Side-chain substitutions in a minibinder against a DUF3168 protein

The target was a DUF3168 domain-containing protein from Methylobacteriaceae.

Target sequence: MIYAGIAALLRADQQLSAVVGDRVYFLDAEQLGDYPDIIQYPSSGAPAETIEGAAPPWTRRISIECRGTTYAEAHRVGEHVLRILNNRVGLADDENIQACRVVSDVPLADDTSSIKRRVLDFRITHSPA

Starting binder sequence: SSMKEIIQKIINALDRIIVFLQYQVGILKRGMKEDPEYNTPETQKKVKTLYKIIAFLFKIGRFLRSL

A model of the two together, with the target as the first chain:
């Protein structure tokens, strides 16, 4: 499963883990942790699109939301995510990443929230390992 | 060592289970938001139970990564 593969890559990095610990989540982290953290989810919305309907390799757009209590913290988490994932190829748990490229990198403006977010969208081509 | 490799395989399998459970929570919460008649005490309890299970699995994963 590509989301578990991504989580494995992110948690394996010592520099990122020093900042977010193991706080890498899928979809919703409501009860699980402190900031900073990372939430991953499908960019196109419906979770059903993350389940393969055609033969591999599959190409997906996945959002990696880097959250912090300050913009600097969210930015720093995002820099680690970019270093780990952009142009990544190879084994990620039970998945083989054939291509992974950032295609969008935006801060979400939210003047009313104490939580700051940087959303990185990756286009990922992958197949079963 | 092979012990580290075995622990890592267990951690990876645990992460697959966690992601599957988080996916199930997402389905339930979207259904509850989109259809008020689906937002019952029973479905609310299912979500809370799934969150407890996920939190426990994260604790196990955290312990395993400390080894």
């Amino acid at each position: 499963m590509i989301y578990a593969g991504i989580a494995a890559l992110l948690r394996a990095d010592q520099q990122l883990s020093a900042v977010v610990g193991d706080r890498v989540y899928f979809l919703d982290a409501e009860q699980l942790g402190d900031y900073p953290d990372i939430i991953q989810y499908p960019s196109s919305g419906a979770p059903a699109e993350t389940i393969e309907g055609a033969a591999p390799p599959w190409t997906r757009r996945i959002s990696i939301e880097c959250r912090g209590t300050t913009y600097a913290e969210a930015h720093r988490v995002g820099e680690h995510v970019l270093r780990i994932l952009n142009n990544r190829v190879g084994l990620a748990d039970d998945e083989n990443i054939q291509a992974c490229r950032v295609v969008s990198d935006v801060p979400l403006a939210d003047d009313t929230s104490s939580i700051k977010r940087r959303v990185l969208d990756f286009r990922i081509t992958h197949s079963p390992a | 060592s092979s012990m580290k490799e075995i622990i890592q395989k267990i951690i990876n399998a645990l992460d697959r289970i966690i992601v599957f459970l988080q996916y199930q929570v997402g389905i339930l919460k979207r259904g509850m938001k989109e259809d008020p008649e689906y937002n019952t005490p029973e479905t609310q309890k299912k979500v809370k139970t799934l969150y407890k299970i996920i939190a426990f699995l994260f604790k196990i994963g955290r312990f395993l990564r400390s080894l």

All structures and binding effects described here were predicted by computation, not measured in a laboratory.

(1) The Asp15Pro, Arg65Glu variant was predicted to lose affinity relative to the starting design. Binder Asp15, in the first helix, had formed a salt bridge with target Arg11, and binder Arg65, in the second, another with target Asp22. The candidate had no reliable pose. Proline can disrupt a helix and glutamate could repel Asp22, but neither substitution could be singled out.

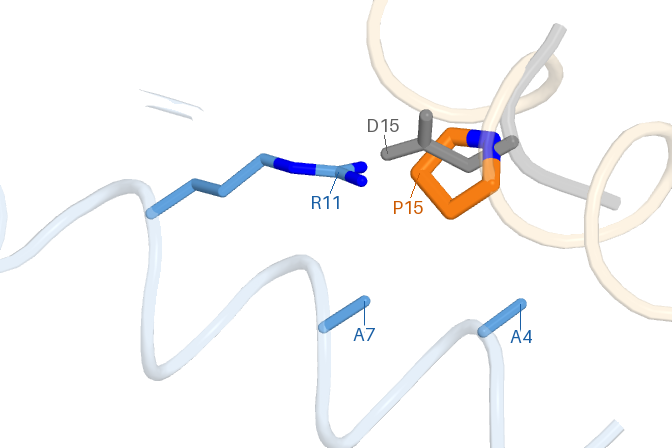
Asp15Pro overlaid on the earlier pose, with the old side chain gray, the new one orange, and target Ala4, Ala7 and Arg11 blue. The close-ups each come from a single predicted structure, whose polar contacts are dashed; some don't hold up in repeat predictions, and the text doesn't count them.

(2) Versus the starting design, Asp15Ala was predicted to bind worse. Its placement on the target was uncertain. Alanine suits a helix but carries no charge, so the likely cost was the salt bridge to target Arg11.

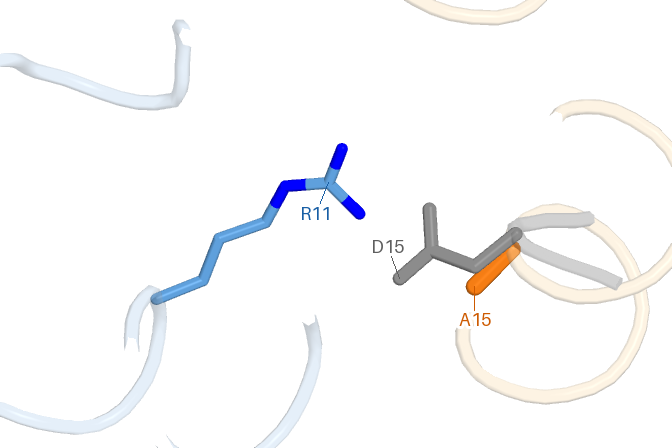
Asp15Ala beside target Arg11.

(3) The next candidate carried Arg65Tyr, and predicted affinity worsened. Binder Arg65 had paired with target Asp22 while lying near the like charge of target Arg11. No dependable pose emerged for tyrosine, but the result suggested that the salt bridge was worth more than any relief from repulsion.

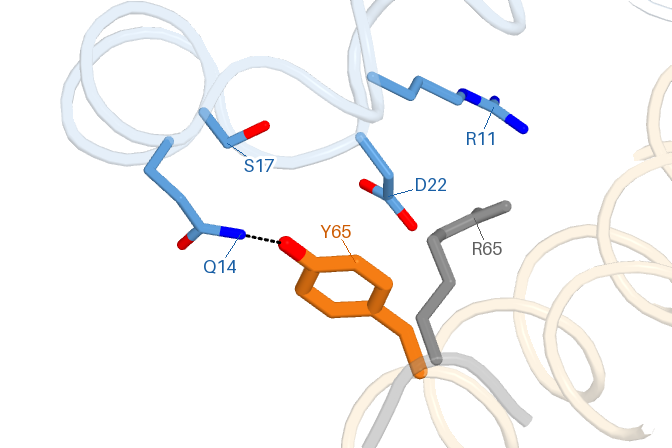
Arg65Tyr with target Arg11, Gln14, Ser17 and Asp22.

(4) The Val19Ile, Tyr51Lys variant was predicted to gain greatly in affinity and became the best design so far. In the first helix, Ile19 lay against target Met1, Tyr3, Ala4 and Phe26, as valine had, and its extra carbon may have filled this hydrophobic patch better. In the second, Tyr51 had hydrogen-bonded to target Asp28 and touched Gln31, whereas lysine found no lasting partner. Elsewhere, binder Gln22 gained a hydrogen bond to target Glu30, and binder Lys29 lost its salt bridges to target Asp28 and Glu30. Both substitutions were carried forward, their separate contributions unknown.

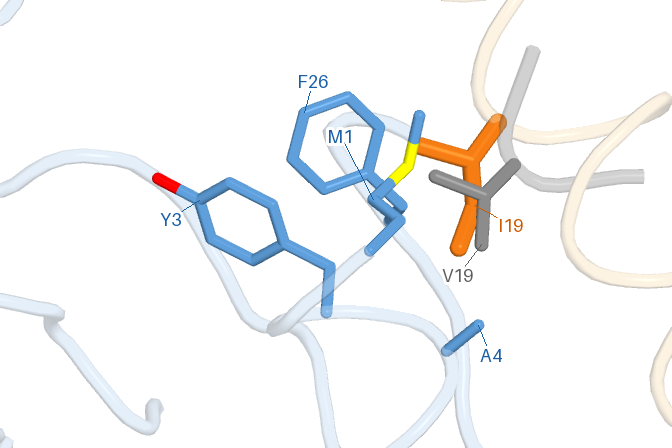
Val19Ile among target Met1, Tyr3, Ala4 and Phe26.

(5) Versus the best design so far, Phe58Trp was predicted to bind better, and it was kept. Phenylalanine at this second-helix position had rested on target Tyr25. Tryptophan retained that contact and also reached target Glu30, so its larger ring probably covered more surface.

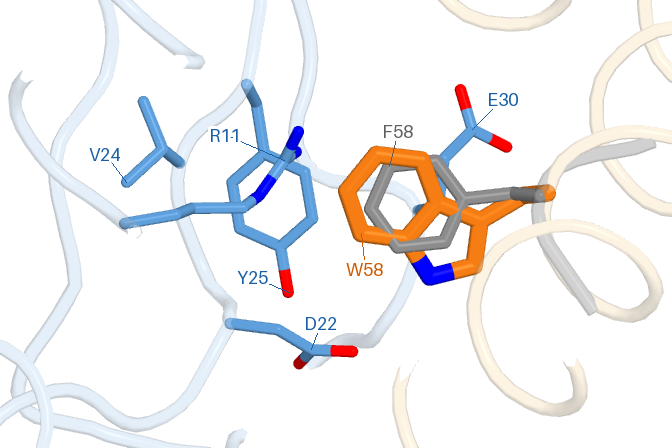
Phe58Trp with target Arg11, Asp22, Val24, Tyr25 and Glu30.

(6) With Arg30Gly, predicted affinity stayed about the same, and the substitution was not adopted. Arg30, in the binder's first helix, had hydrogen-bonded to the backbone of target Gly45, while glycine made no persistent contact. That bond apparently contributed little.

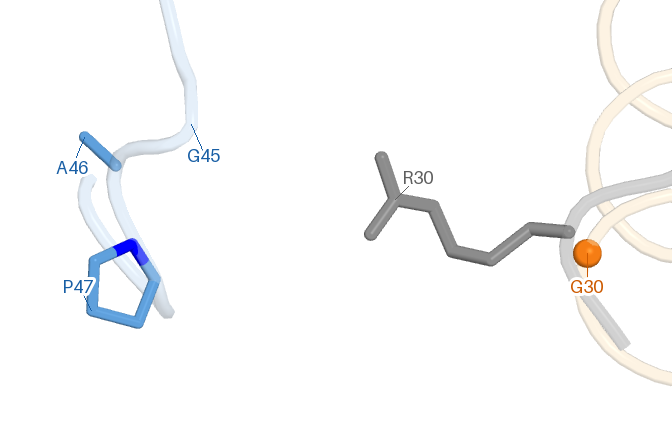
Arg30Gly near target Gly45, Ala46 and Pro47.

(7) The Asp15Ala, Tyr23Asn variant was predicted to lose a great deal of affinity. Binder Asp15 had paired with target Arg11, and Tyr23, two turns along the helix, had lain against target Tyr3, Phe26 and Pro47. The candidate could not be placed with confidence. Asp15Ala had already been unfavorable alone, and a small, polar asparagine may have sacrificed hydrophobic contact as well.

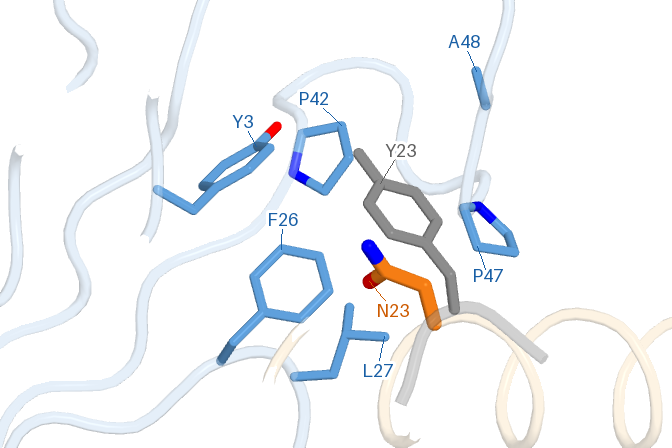
Tyr23Asn overlaid on the earlier pose, with target residues including Tyr3, Phe26 and Pro47.

(8) Compared with the best design so far, Lys29Gln was predicted to bind far worse. By this stage the first-helix lysine had no stable contact with the target, and glutamine made none either. The contacts did not explain the loss.

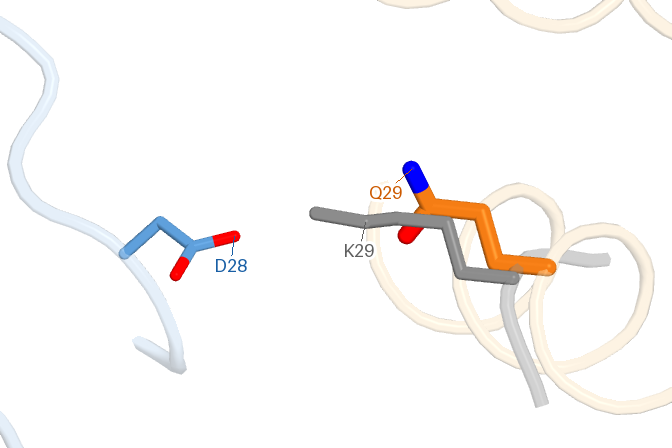
Lys29Gln near target Asp28.

(9) Asp15Lys came next, and computed affinity fell sharply. The substitution put a positive charge where aspartate had paired with target Arg11. Attraction plausibly gave way to repulsion, although there was no trustworthy pose to show it.

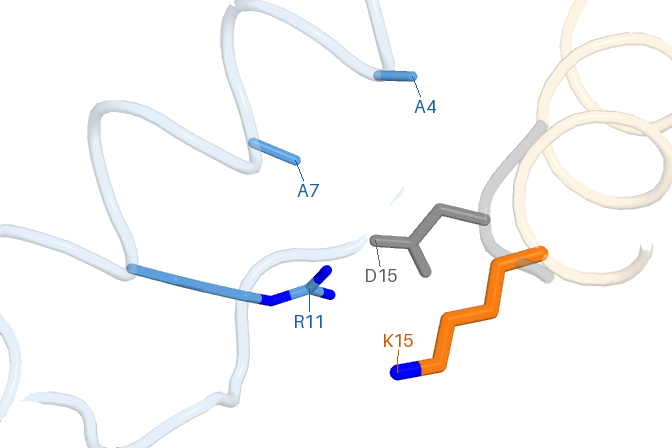
Asp15Lys with target Ala4, Ala7 and Arg11.

(10) The Gln22Leu variant was predicted to suffer a large loss of affinity. Gln22, in the binder's first helix, had leaned on target Phe26 and hydrogen-bonded to target Glu30. The candidate's binding mode was unresolved. Leucine offers similar bulk but no side-chain hydrogen bonds, which pointed to a role for the amide.

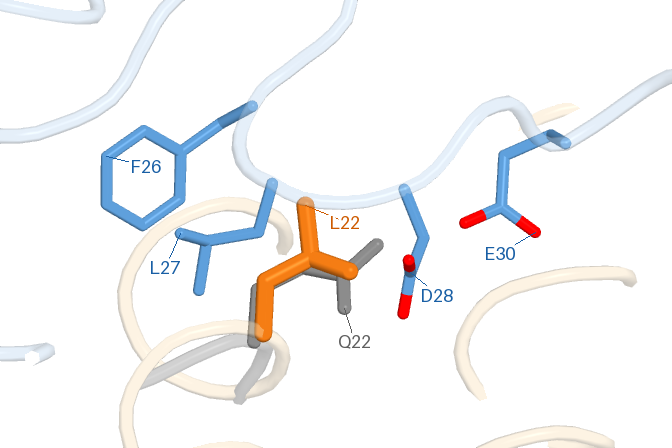
Gln22Leu overlaid on the earlier pose, with target Phe26, Leu27, Asp28 and Glu30.

(11) Versus the best design so far, Gln22Asn with Tyr23Val was predicted to bind far worse. Both original residues had touched target Phe26, with the glutamine also reaching Glu30 and the tyrosine Tyr3 and Pro47. The shorter replacements may have fallen short of these partners, but the pose was uncertain and their effects could not be separated.

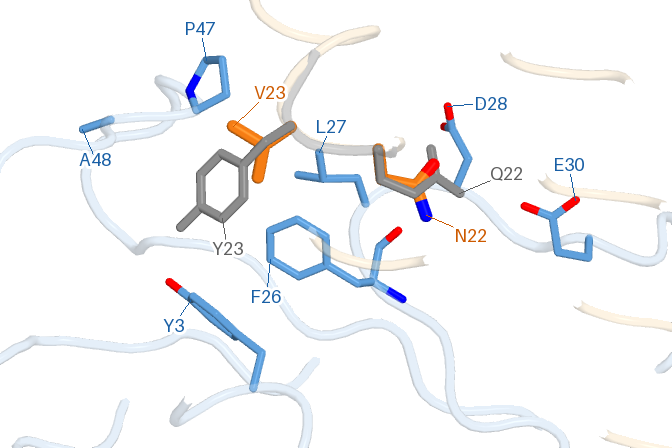
Gln22Asn and Tyr23Val overlaid on the earlier pose, with target residues including Tyr3, Phe26, Glu30 and Pro47.

(12) Asn12Asp and Arg16Tyr were introduced together, and predicted affinity worsened greatly. From the binder's first helix, Asn12 had hydrogen-bonded to target Asp93, and Arg16 had formed a salt bridge with the same loop residue. No reliable complex was obtained. Adding a negative charge while removing a positive one probably made this face a poor match for the acidic loop.

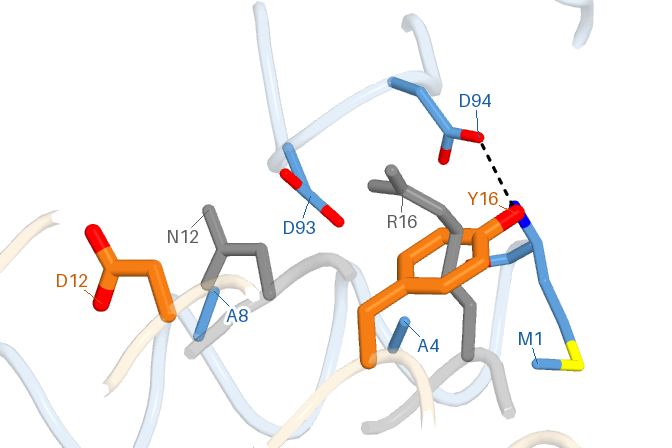
Asn12Asp and Arg16Tyr with target Met1, Ala4, Ala8, Asp93 and Asp94.

(13) The Tyr23Met variant was predicted to gain affinity and became the best design so far. Methionine preserved tyrosine's contacts with target Tyr3 and Phe26, gave up Pro47, and reached Met1 and Ala48. A flexible, nonpolar chain seemed to follow this hydrophobic surface better than a rigid ring.

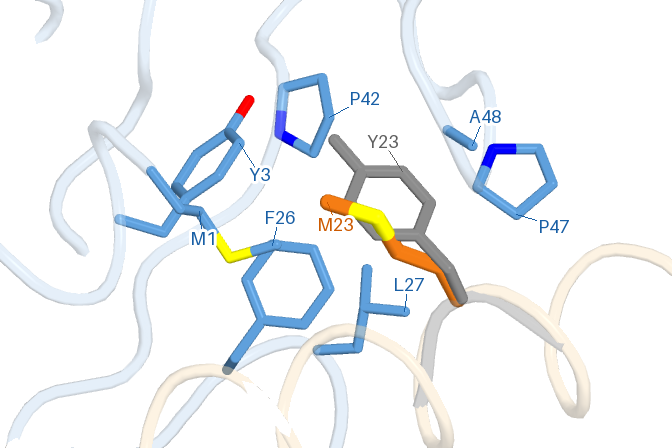
Tyr23Met among target residues including Met1, Tyr3, Phe26, Pro47 and Ala48.

(14) Against this new best design, Asp15Ala with Lys51Met was predicted to bind far worse. Binder Asp15 had still paired with target Arg11, whereas binder Lys51 had no regular partner. The new contacts could not be established. Given the result for Asp15Ala alone, the missing salt bridge was the likelier cause, though methionine may have contributed.

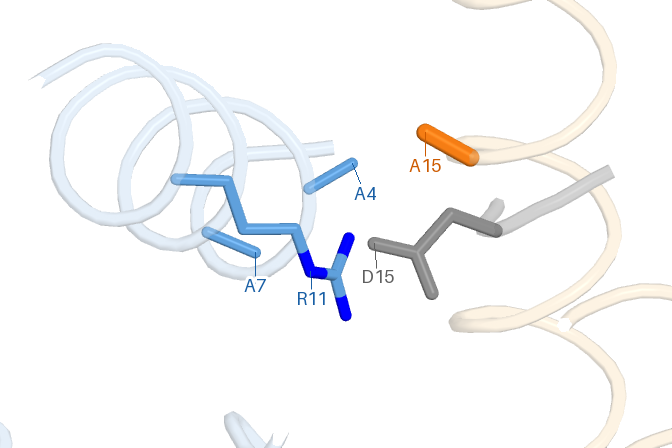
Asp15Ala with target Ala4, Ala7 and Arg11.

(15) Asn12Asp was then made alone, and modelled affinity dropped steeply. Binder Asn12 had both touched and hydrogen-bonded to target Asp93. Although the candidate's pose was unsettled, the chemistry suggested a reason: aspartate keeps nearly the same shape but replaces a hydrogen-bond donor with a charge that would repel Asp93.

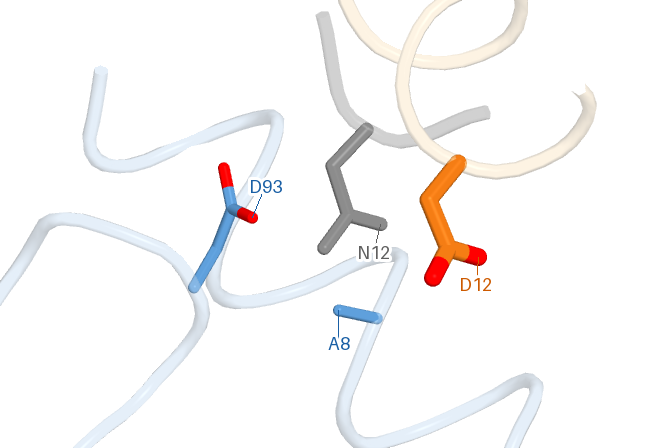
Asn12Asp beside target Ala8 and Asp93.

(16) The Ile19Val, Gln22Asn variant was predicted to lose much of its affinity. Binder Ile19 had sat among target Met1, Tyr3, Ala4 and Phe26, while binder Gln22 at this stage lay against Phe26 and hydrogen-bonded to its backbone. Each substitution removed one carbon, perhaps loosening the packing or putting the hydrogen bond out of reach. No convincing pose was found, and the loss could not be assigned to either alone.

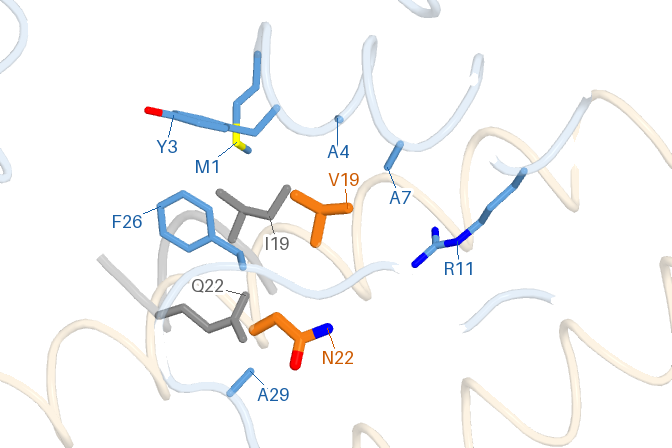
Ile19Val and Gln22Asn with target residues including Met1, Tyr3, Ala4 and Phe26.

(17) Versus the best design so far, Met23Phe with Arg30Asp was predicted to bind worse. Phenylalanine kept target Tyr3 and Phe26 but exchanged Met1 and Ala48 for Pro47 and Glu49, much like the earlier tyrosine. At binder position 30, arginine and aspartate both touched target Pro47. The return to a ring may have spoiled the fit, though an effect of the charge reversal could not be excluded.

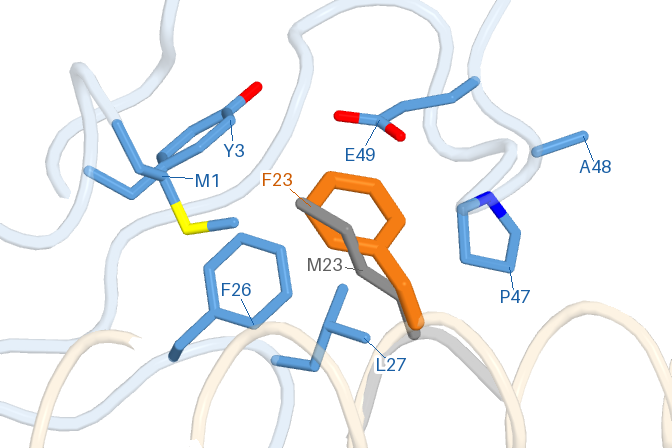
Met23Phe among target residues including Met1, Tyr3, Phe26, Pro47, Ala48 and Glu49.

The best design overall was candidate 13, which combined Val19Ile, Tyr23Met, Tyr51Lys and Phe58Trp. It was predicted to bind far better than the starting design, and its interface was modelled with confidence.

Final binder sequence: SSMKEIIQKIINALDRIIIFLQMQVGILKRGMKEDPEYNTPETQKKVKTLKKIIAFLWKIGRFLRSL

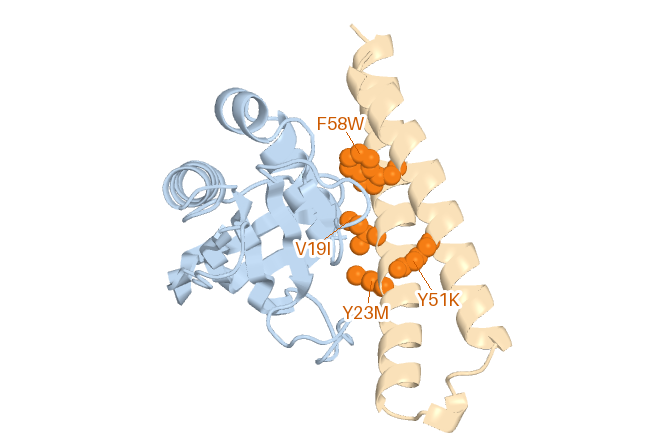
The whole final complex, with the target pale blue, the binder pale orange, and side chains that differ from the start as orange spheres.

The predictions favored a first helix with a hydrophobic center and well-matched polar neighbors. Isoleucine at binder position 19 and flexible methionine at 23 covered the target patch around Met1, Tyr3 and Phe26, while glutamine at 22 offered an amide long enough to reach the Phe26 backbone. Binder Asp15 supplied a negative charge for target Arg11. Neutral Asn12 hydrogen-bonded to target Asp93, and positive Arg16, never changed alone, paired with target Asp93 and Asp94. On the second helix, the favored arrangement set a large aromatic, Trp58, against target Tyr25, with Arg65 and the untested Arg62 bridging to target Asp22.

The predictions argued against removing or reversing the charge at binder position 15, placing an acid at 12, or using leucine at 22 or tyrosine at 65. Shorter side chains at 19, 22 and 23 also fared poorly, although only in paired substitutions. Position 30 tolerated glycine, whereas Lys29 was better retained than changed to glutamine, despite having no lasting partner on the target.